# Side-chain changes in a minibinder against an Lrp family regulator

The target was a DNA-binding Lrp family transcriptional regulator from Actinomycetes, and the binder was a 65-residue miniprotein. Every structure and binding effect described here was computed, not measured.

Target sequence: MDELDSAIVRALQEDGRQTNRDLAERLGIAPSTCLERVRALRDRGVITGFHAEVDLAALGRPVQALINVRLHPKTREAVNAFRDHVTALPETIAVFVVSGGDDFIVQVAVRDPGDLRDFVLDHVARHRHIADVRTSLVYDHIRKTAVEVPPDRAGGGRVTPRPARRGRAAGT

Starting design: SGHMDFNYLLYNHELRIRIVPAGFVLLRARHLKTGKVVYYIIDEDHDSVGFKTLDAAMAFVRERE

Computed backbone of the complex, before any changes:
Amino acid sequence: MDELDSAIVRALQEDGRQTNRDLAERLGIAPSTCLERVRALRDRGVITGFHAEVDLAALGRPVQALINVRLHPKTREAVNAFRDHVTALPETIAVFVVSGGDDFIVQVAVRDPGDLRDFVLDHVARHRHIADVRTSLVYDHIRKTAVEVPPDRAGGGRVTPRPARRGRAAGT
Amino acid sequence: SGHMDFNYLLYNHELRIRIVPAGFVLLRARHLKTGKVVYYIIDEDHDSVGFKTLDAAMAFVRERE
């Protein structure tokens, strides 16, 4: 991924609803070039989608929890069955398949603590092959919207800045 | 042996939960500040019985297998 593509990805992470014209102007490139690059980034799967970010409390789900789950026996069938099961539940916000002492972390959002109890007892703890379930409340969730592309490694290459977004000379 | 106050447990304890025989669920709650542990055996109707030790909780389960 070159520096122009990296700049496009950064800008779209900051504002996914900006027009192609505004993006091209910010980057100092032709609108047609910008459009082609964005399409290529989507086609390659670098940009996976555009979605609204929502306040879960405003959607009536102010109680969030992380549910750590360990399976026994840990077989491919057990892992696939549990993953498919929890992914299908409407309370589930995200599913992490993890290494270490646990096998999953399931993020959920529910209406109130009673609904959390019922969810864990009825839909998680009683699923086949569950060995252990630990529940933690989420008091705050901070998600950064813009992730930087790592810089090139020193000594392995040089960074060649694109002039794609420049009307400003670097000082000195 | 009291009813489980899930709200109090949720906000003040580390909760560990697993299924045990006869369709029961075992909930272990360790208080985050004191480390005191309590156990609950919970049935499919969400009725619960509390115990001070794992052995007592599991004896309750075995009587009902």
């Amino acid at each position: 991924m070159d520096e122009l593509d990296s700049a496009i990805v950064r800008a779209l992470q900051e504002d996914g609803r900006q027009t192609n014209r505004d993006l091209a102007e910010r980057l100092g490139i032709a609108p047609s070039t910008c459009l082609e690059r964005v399409r290529a980034l989507r086609d390659r799967g670098v940009i996976t989608g555009f979605h609204a970010e929502v306040d879960l409390a405003a959607l009536g789900r102010p109680v969030q929890a992380l549910i750590n789950v360990r399976l026994h026996p840990k077989t491919r069938e057990a892992v696939n069955a549990f993953r498919d099961h929890v992914t299908a539940l409407p309370e589930t916000i995200a599913v992490f398949v993890v290494s270490g002492g646990d096998d999953f972390i399931v993020q959920v959002a529910v209406r109130d603590p009673g609904d959390l109890r019922d969810f864990v007892l009825d839909h998680v703890a009683r699923h086949r092959h569950i060995a252990d379930v630990r529940t933690s409340l989420v008091y705050d969730h901070i998600r950064k919207t813009a992730v930087e592309v790592p810089p090139d490694r020193a000594g392995g290459g040089r960074v060649t800045p694109r002039p794609a977004r420049r009307g400003r000379a670097a000082g000195t | 042996s009291g009813h489980m106050d899930f709200n109090y447990l949720l906000y003040n304890h580390e909760l560990r939960i697993r299924i045990v025989p006869a369709g029961f669920v075992l909930l272990r709650a360790r208080h985050l500040k004191t480390g005191k542990v309590v156990y609950y055996i919970i049935d499919e109707d969400h009725d619960s019985v509390g115990f001070k030790t794992l052995d007592a909780a599991m004896a309750f389960v075995r009587e009902r297998e």

The binder's first strand lay against a target strand, with a backbone hydrogen bond from Ile17 to target Val133 and a salt bridge from Arg16 to target Asp132. In its first helix, Phe6 rested on target Arg117 and Asn7 on target Pro113, while Leu10 and Tyr11 together covered target Leu116, Leu137 and Tyr139.

Binder Val25, Ile42 and His46 gathered around Leu121 of a target helix. His46 also hydrogen-bonded to target Asp118 and Asp122, and the binder backbone at Gly23, Ile42 and Asp43 held target Arg126.

## 1. Asparagine 7 to tyrosine

Changing asparagine 7 to tyrosine was expected to weaken binding. Asn7, in the binder's first helix, had leaned against target Pro113, whereas the tyrosine candidate could not be placed reliably. A large ring may not fit so near the proline. The starting sequence remained the working design.

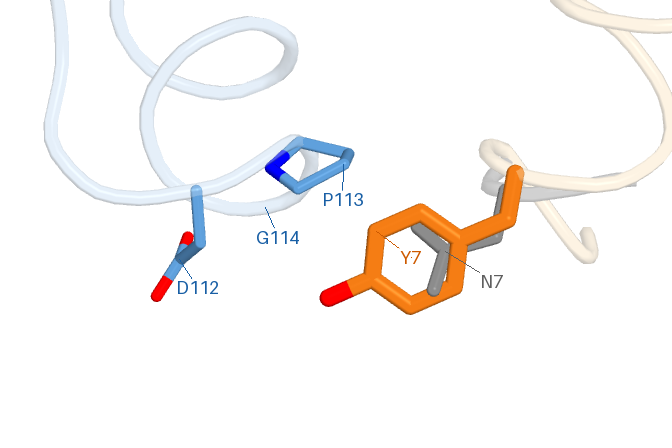
Asparagine 7 (gray) to tyrosine (orange), with target Asp112, Pro113 and Gly114 (blue). These views use one predicted model apiece and draw its polar contacts as dashes; the text counts only contacts that most of the models share.

## 2. Glutamate 44 to methionine

The short version for glutamate 44 to methionine: likely no change in binding. The glutamate, in a binder loop, had only grazed target Arg126. Methionine settled against that arginine with no evident benefit, and it was not kept.

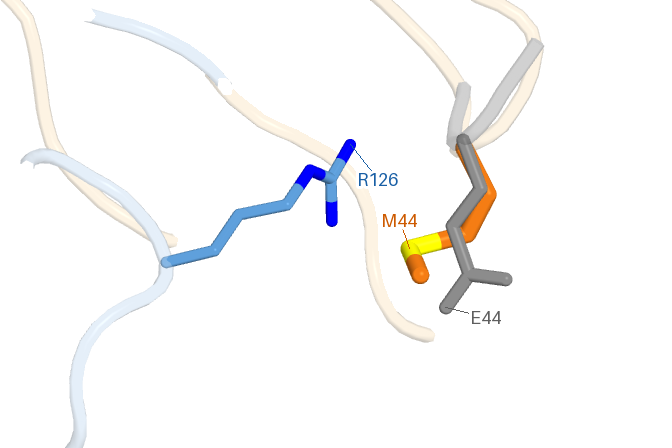
Glutamate 44 to methionine, beside target Arg126.

## 3. Leucine 15 to arginine

With leucine 15 changed to arginine, predicted binding was severely impaired. Leu15, on the binder's first strand, had made only glancing contact with target Val133, Arg134 and Thr135, and the candidate had no dependable bound position. A positive charge near target Arg134 may have been unwelcome, or the leucine may have supported the binder's own fold.

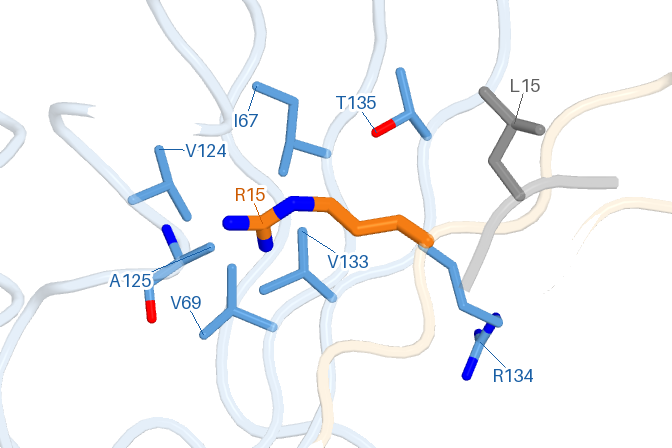
Leucine 15 to arginine, overlaid on the working design's pose, with target residues including Val133, Arg134 and Thr135.

## 4. Glutamate 44 to phenylalanine

The call for glutamate 44 to phenylalanine: predicted binding was sharply down. No convincing complex emerged, and the glutamate's faint contact with target Arg126 did not explain so large a loss. Since flexible methionine had been tolerated, the loop may have lacked room for a rigid ring.

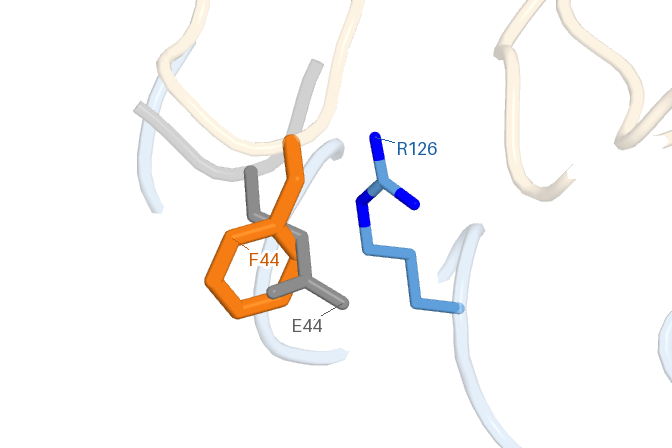
Glutamate 44 to phenylalanine, beside target Arg126.

## 5. Leucine 15 to lysine

Should the binder carry leucine 15 to lysine, the prediction was that its affinity would fall steeply. The leucine had brushed the target strand from Val133 to Thr135, but with lysine the binder's placement became uncertain. Two positive side chains had now fared alike, suggesting that the position needed its hydrophobic character or could not accept that charge.

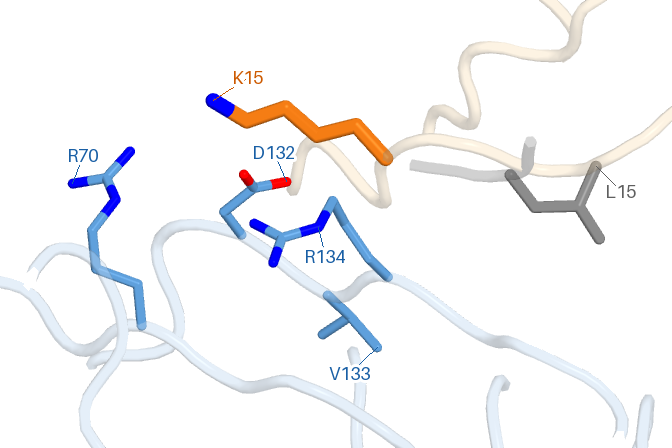
Leucine 15 to lysine, overlaid on the working design's pose, with target Arg70, Asp132, Val133 and Arg134.

## 6. Phenylalanine 24 to leucine

For the phenylalanine 24 to leucine candidate, expected binding was on par with the working design's. Both side chains, on the binder's second strand, only skimmed target Arg126. Elsewhere, binder Tyr11 reached target Pro113 and binder Glu44 closed on target Arg126, to no clear advantage. Phenylalanine stayed.

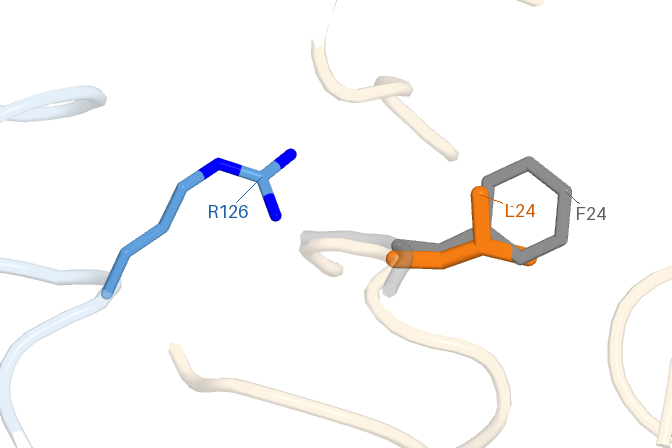
Phenylalanine 24 to leucine, near target Arg126.

## 7. Phenylalanine 6 to tryptophan

Changing phenylalanine 6 to tryptophan was expected to improve binding. From the binder's first helix, phenylalanine had rested on target Arg117 alone. Tryptophan spread across target Pro113, Leu116 and Arg117 and hydrogen-bonded to the Pro113 backbone. Its broader ring and its NH donor, which phenylalanine lacks, plausibly accounted for the gain.

Binder Tyr11 and Glu44 picked up the same contacts as in candidate 6, where they had not been enough to help. This candidate became the working design.

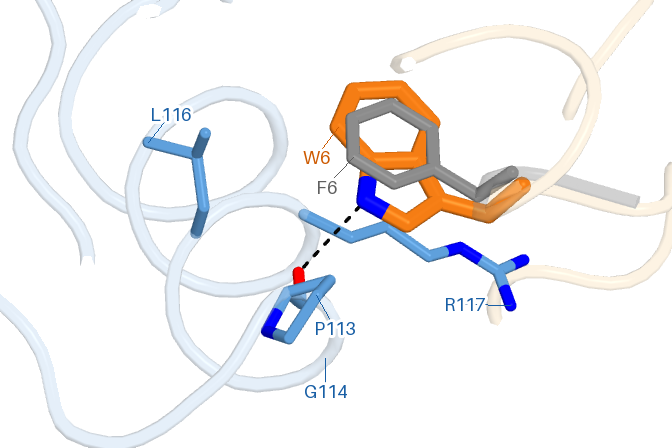
Phenylalanine 6 to tryptophan, with target Pro113, Gly114, Leu116 and Arg117.

## 8. Isoleucine 17 to tyrosine

In brief, for isoleucine 17 to tyrosine: binding was predicted not to change. Tyrosine kept the strand's backbone hydrogen bond to target Val133 and added packing against target Val120, Leu121, Val133 and Thr135. Binder Leu15 gained a backbone hydrogen bond to target Thr135, and binder Val25 met target Leu121, but binder Trp6 lost touch with target Leu116. The gains and the loss may have cancelled, and isoleucine was retained.

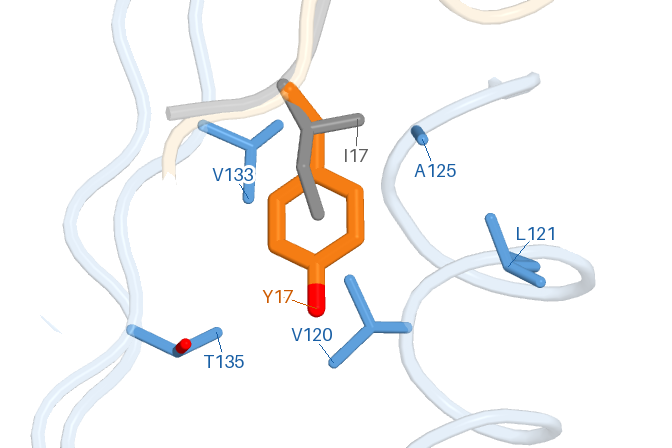
Isoleucine 17 to tyrosine, with target Val120, Leu121, Ala125, Val133 and Thr135.

## 9. Histidine 46 to leucine

With histidine 46 changed to leucine, modelled binding was impaired. Histidine, on the binder's fourth strand, had hydrogen-bonded to target Asp118 and Asp122, while leucine kept only the contact with target Leu121. Binder Ile42 also lost its backbone bond to target Arg126, although binder Ile17 reached target Leu121. Leaving two carboxylates without their polar partner was the likeliest cost.

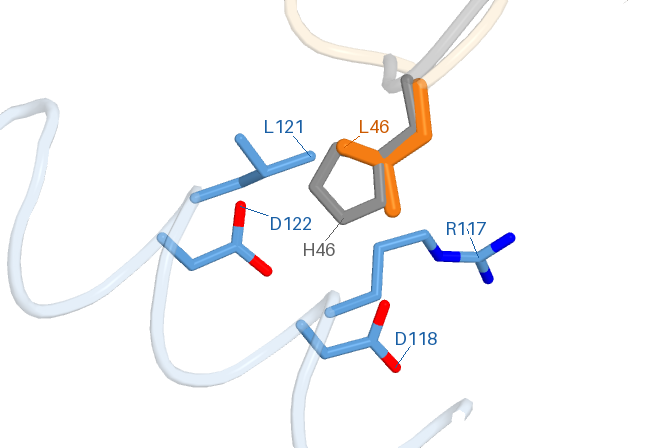
Histidine 46 to leucine, with target Arg117, Asp118, Leu121 and Asp122.

## 10. Histidine 46 to phenylalanine

The call for histidine 46 to phenylalanine: computed binding was down. The new ring lay against target Arg117, Asp118, Leu121 and Asp122, and binder Ile17 again met target Leu121, but the hydrogen bonds to the aspartates were gone. Together with the leucine result, this suggested that nonpolar contact could not replace histidine's ring nitrogens. His46 stayed in the binder.

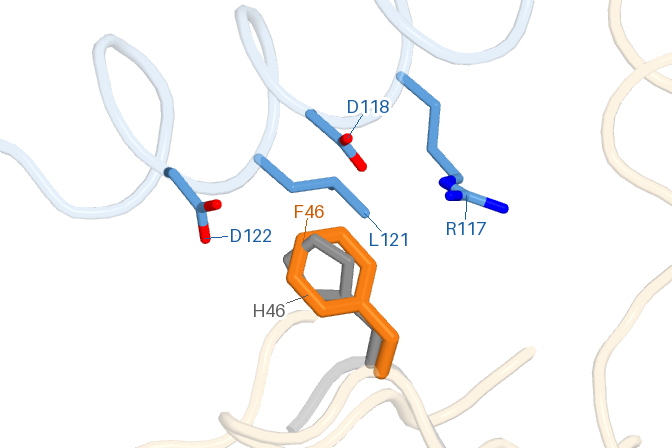
Histidine 46 to phenylalanine, with target Arg117, Asp118, Leu121 and Asp122.

## 11. Glutamate 44 to arginine

Should the binder carry glutamate 44 to arginine, its affinity was predicted to hold steady. Both loop residues lay against target Arg126, although arginine brought a like charge close to it. Tolerance of this reversal implied that charge mattered little here. The change was not carried forward.

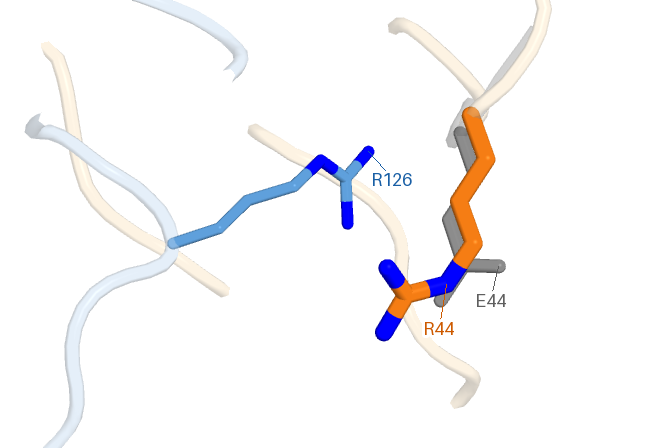
Glutamate 44 to arginine, beside target Arg126.

## 12. Arginine 16 to asparagine

For the arginine 16 to asparagine candidate, expected binding roughly matched the working design's. On the first strand, a hydrogen bond replaced the salt bridge to target Asp132, and both the packing and the like-charge approach to target Arg134 disappeared. Binder Ile42 also lost its backbone bond to target Arg126. Reduced repulsion may have offset these losses, and arginine was retained.

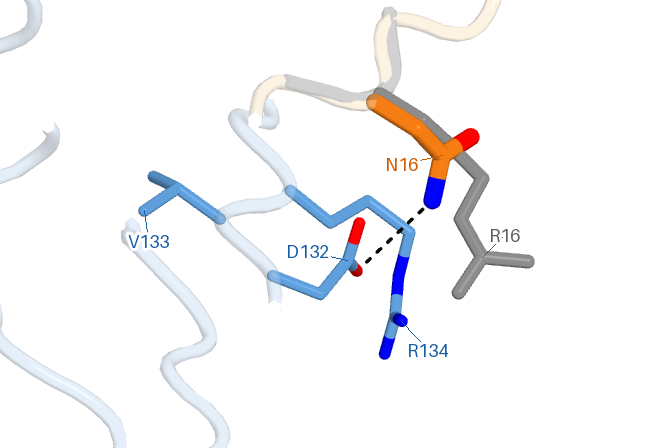
Arginine 16 to asparagine, with target Asp132, Val133 and Arg134.

## 13. Isoleucine 19 to valine

Changing isoleucine 19 to valine was expected to leave binding as it was. In the working design, this first-strand isoleucine scarcely reached target Ala125 and Arg126. Valine rested against the arginine, but it is a similar branched hydrophobic residue and probably altered little. It was not adopted.

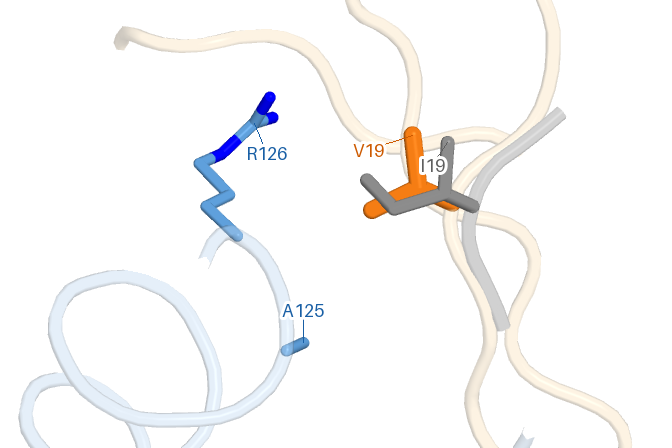
Isoleucine 19 to valine, with target Ala125 and Arg126.

## 14. Valine 25 to leucine

The short version for valine 25 to leucine: better predicted binding. In the working design, this second-strand valine had steady contact only with target Arg126. Leucine, a carbon longer, also reached target Leu121 and Ala125, probably covering the hydrophobic side of that helix more fully. It joined Trp6 in the working design.

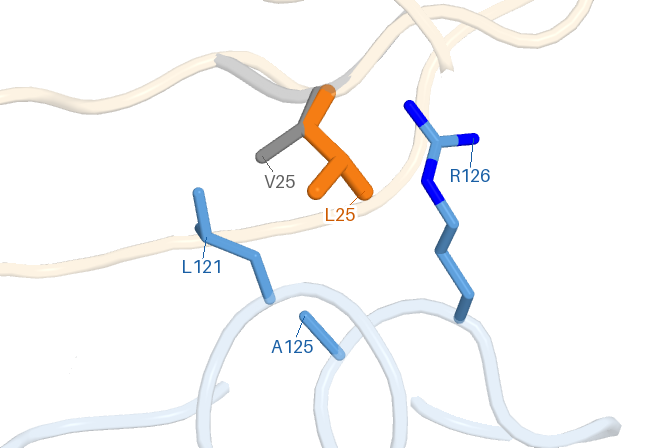
Valine 25 to leucine, with target Leu121, Ala125 and Arg126.

## 15. Isoleucine 19 to proline

With isoleucine 19 changed to proline, predicted binding was improved. Isoleucine had by now been making marginal contact with target Ala125 and Ile130. Proline nestled against Ile130, in a target loop, and binder Ile17 gained contact with target Leu121.

Valine had not helped in the earlier background, so proline's restraint of the backbone may have mattered more than its smaller size. The change was carried into the working design.

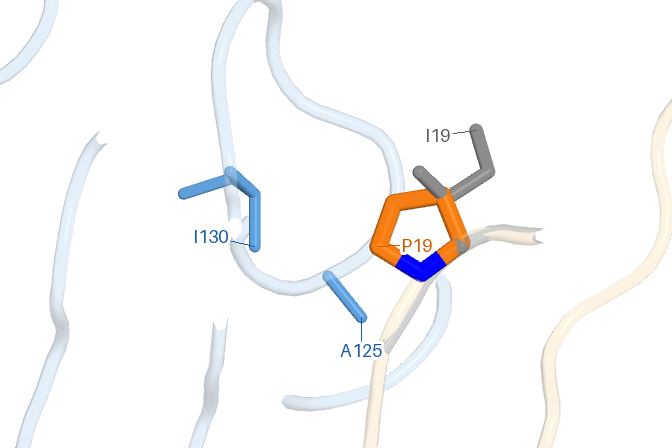
Isoleucine 19 to proline, with target Ala125 and Ile130.

## 16. Alanine 59 to arginine

The call for alanine 59 to arginine: predicted binding was flat. Neither side chain, in the binder's second helix, made lasting contact with the target, which fitted the lack of effect. Alanine stayed.

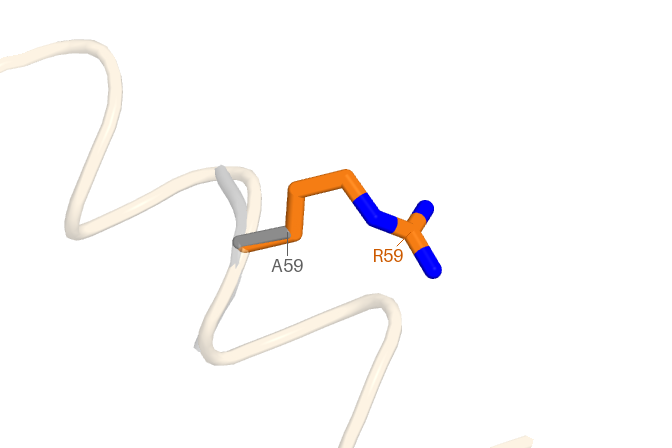
Alanine 59 to arginine, with no target residue near enough to draw.

## The final design

The best design combined phenylalanine 6 to tryptophan, valine 25 to leucine and isoleucine 19 to proline. It was predicted to bind far better than the starting design, and its interface was modelled with confidence.

Final sequence: SGHMDWNYLLYNHELRIRPVPAGFLLLRARHLKTGKVVYYIIDEDHDSVGFKTLDAAMAFVRERE

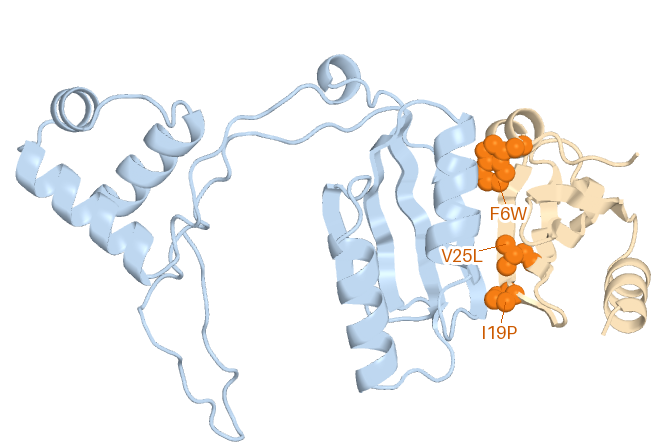
The final complex, with the target pale blue, the binder pale orange and the changed side chains as orange spheres.

## What this target wants from a binder

Along the target helix, the predictions favored a broad aromatic with a hydrogen-bond donor at binder position 6, facing target Pro113, Leu116 and Arg117. They also favored leucine's reach at binder position 25, over target Leu121, Ala125 and Arg126, and a hydrogen-bonding histidine at binder position 46, facing target Asp118 and Asp122.

On the binder's first strand, they favored proline at 19, against target Ile130, and leucine at 15. The best design also kept the backbone hydrogen bonds to target Val133 and Arg126, and the hydrophobic cover that binder Leu10 and Tyr11 gave target Leu137.

The predictions disfavored a binder with a positive side chain at 15, tyrosine at 7, phenylalanine at 44 or a nonpolar replacement at 46. Extra contact alone, as with tyrosine at 17, did not ensure better predicted binding.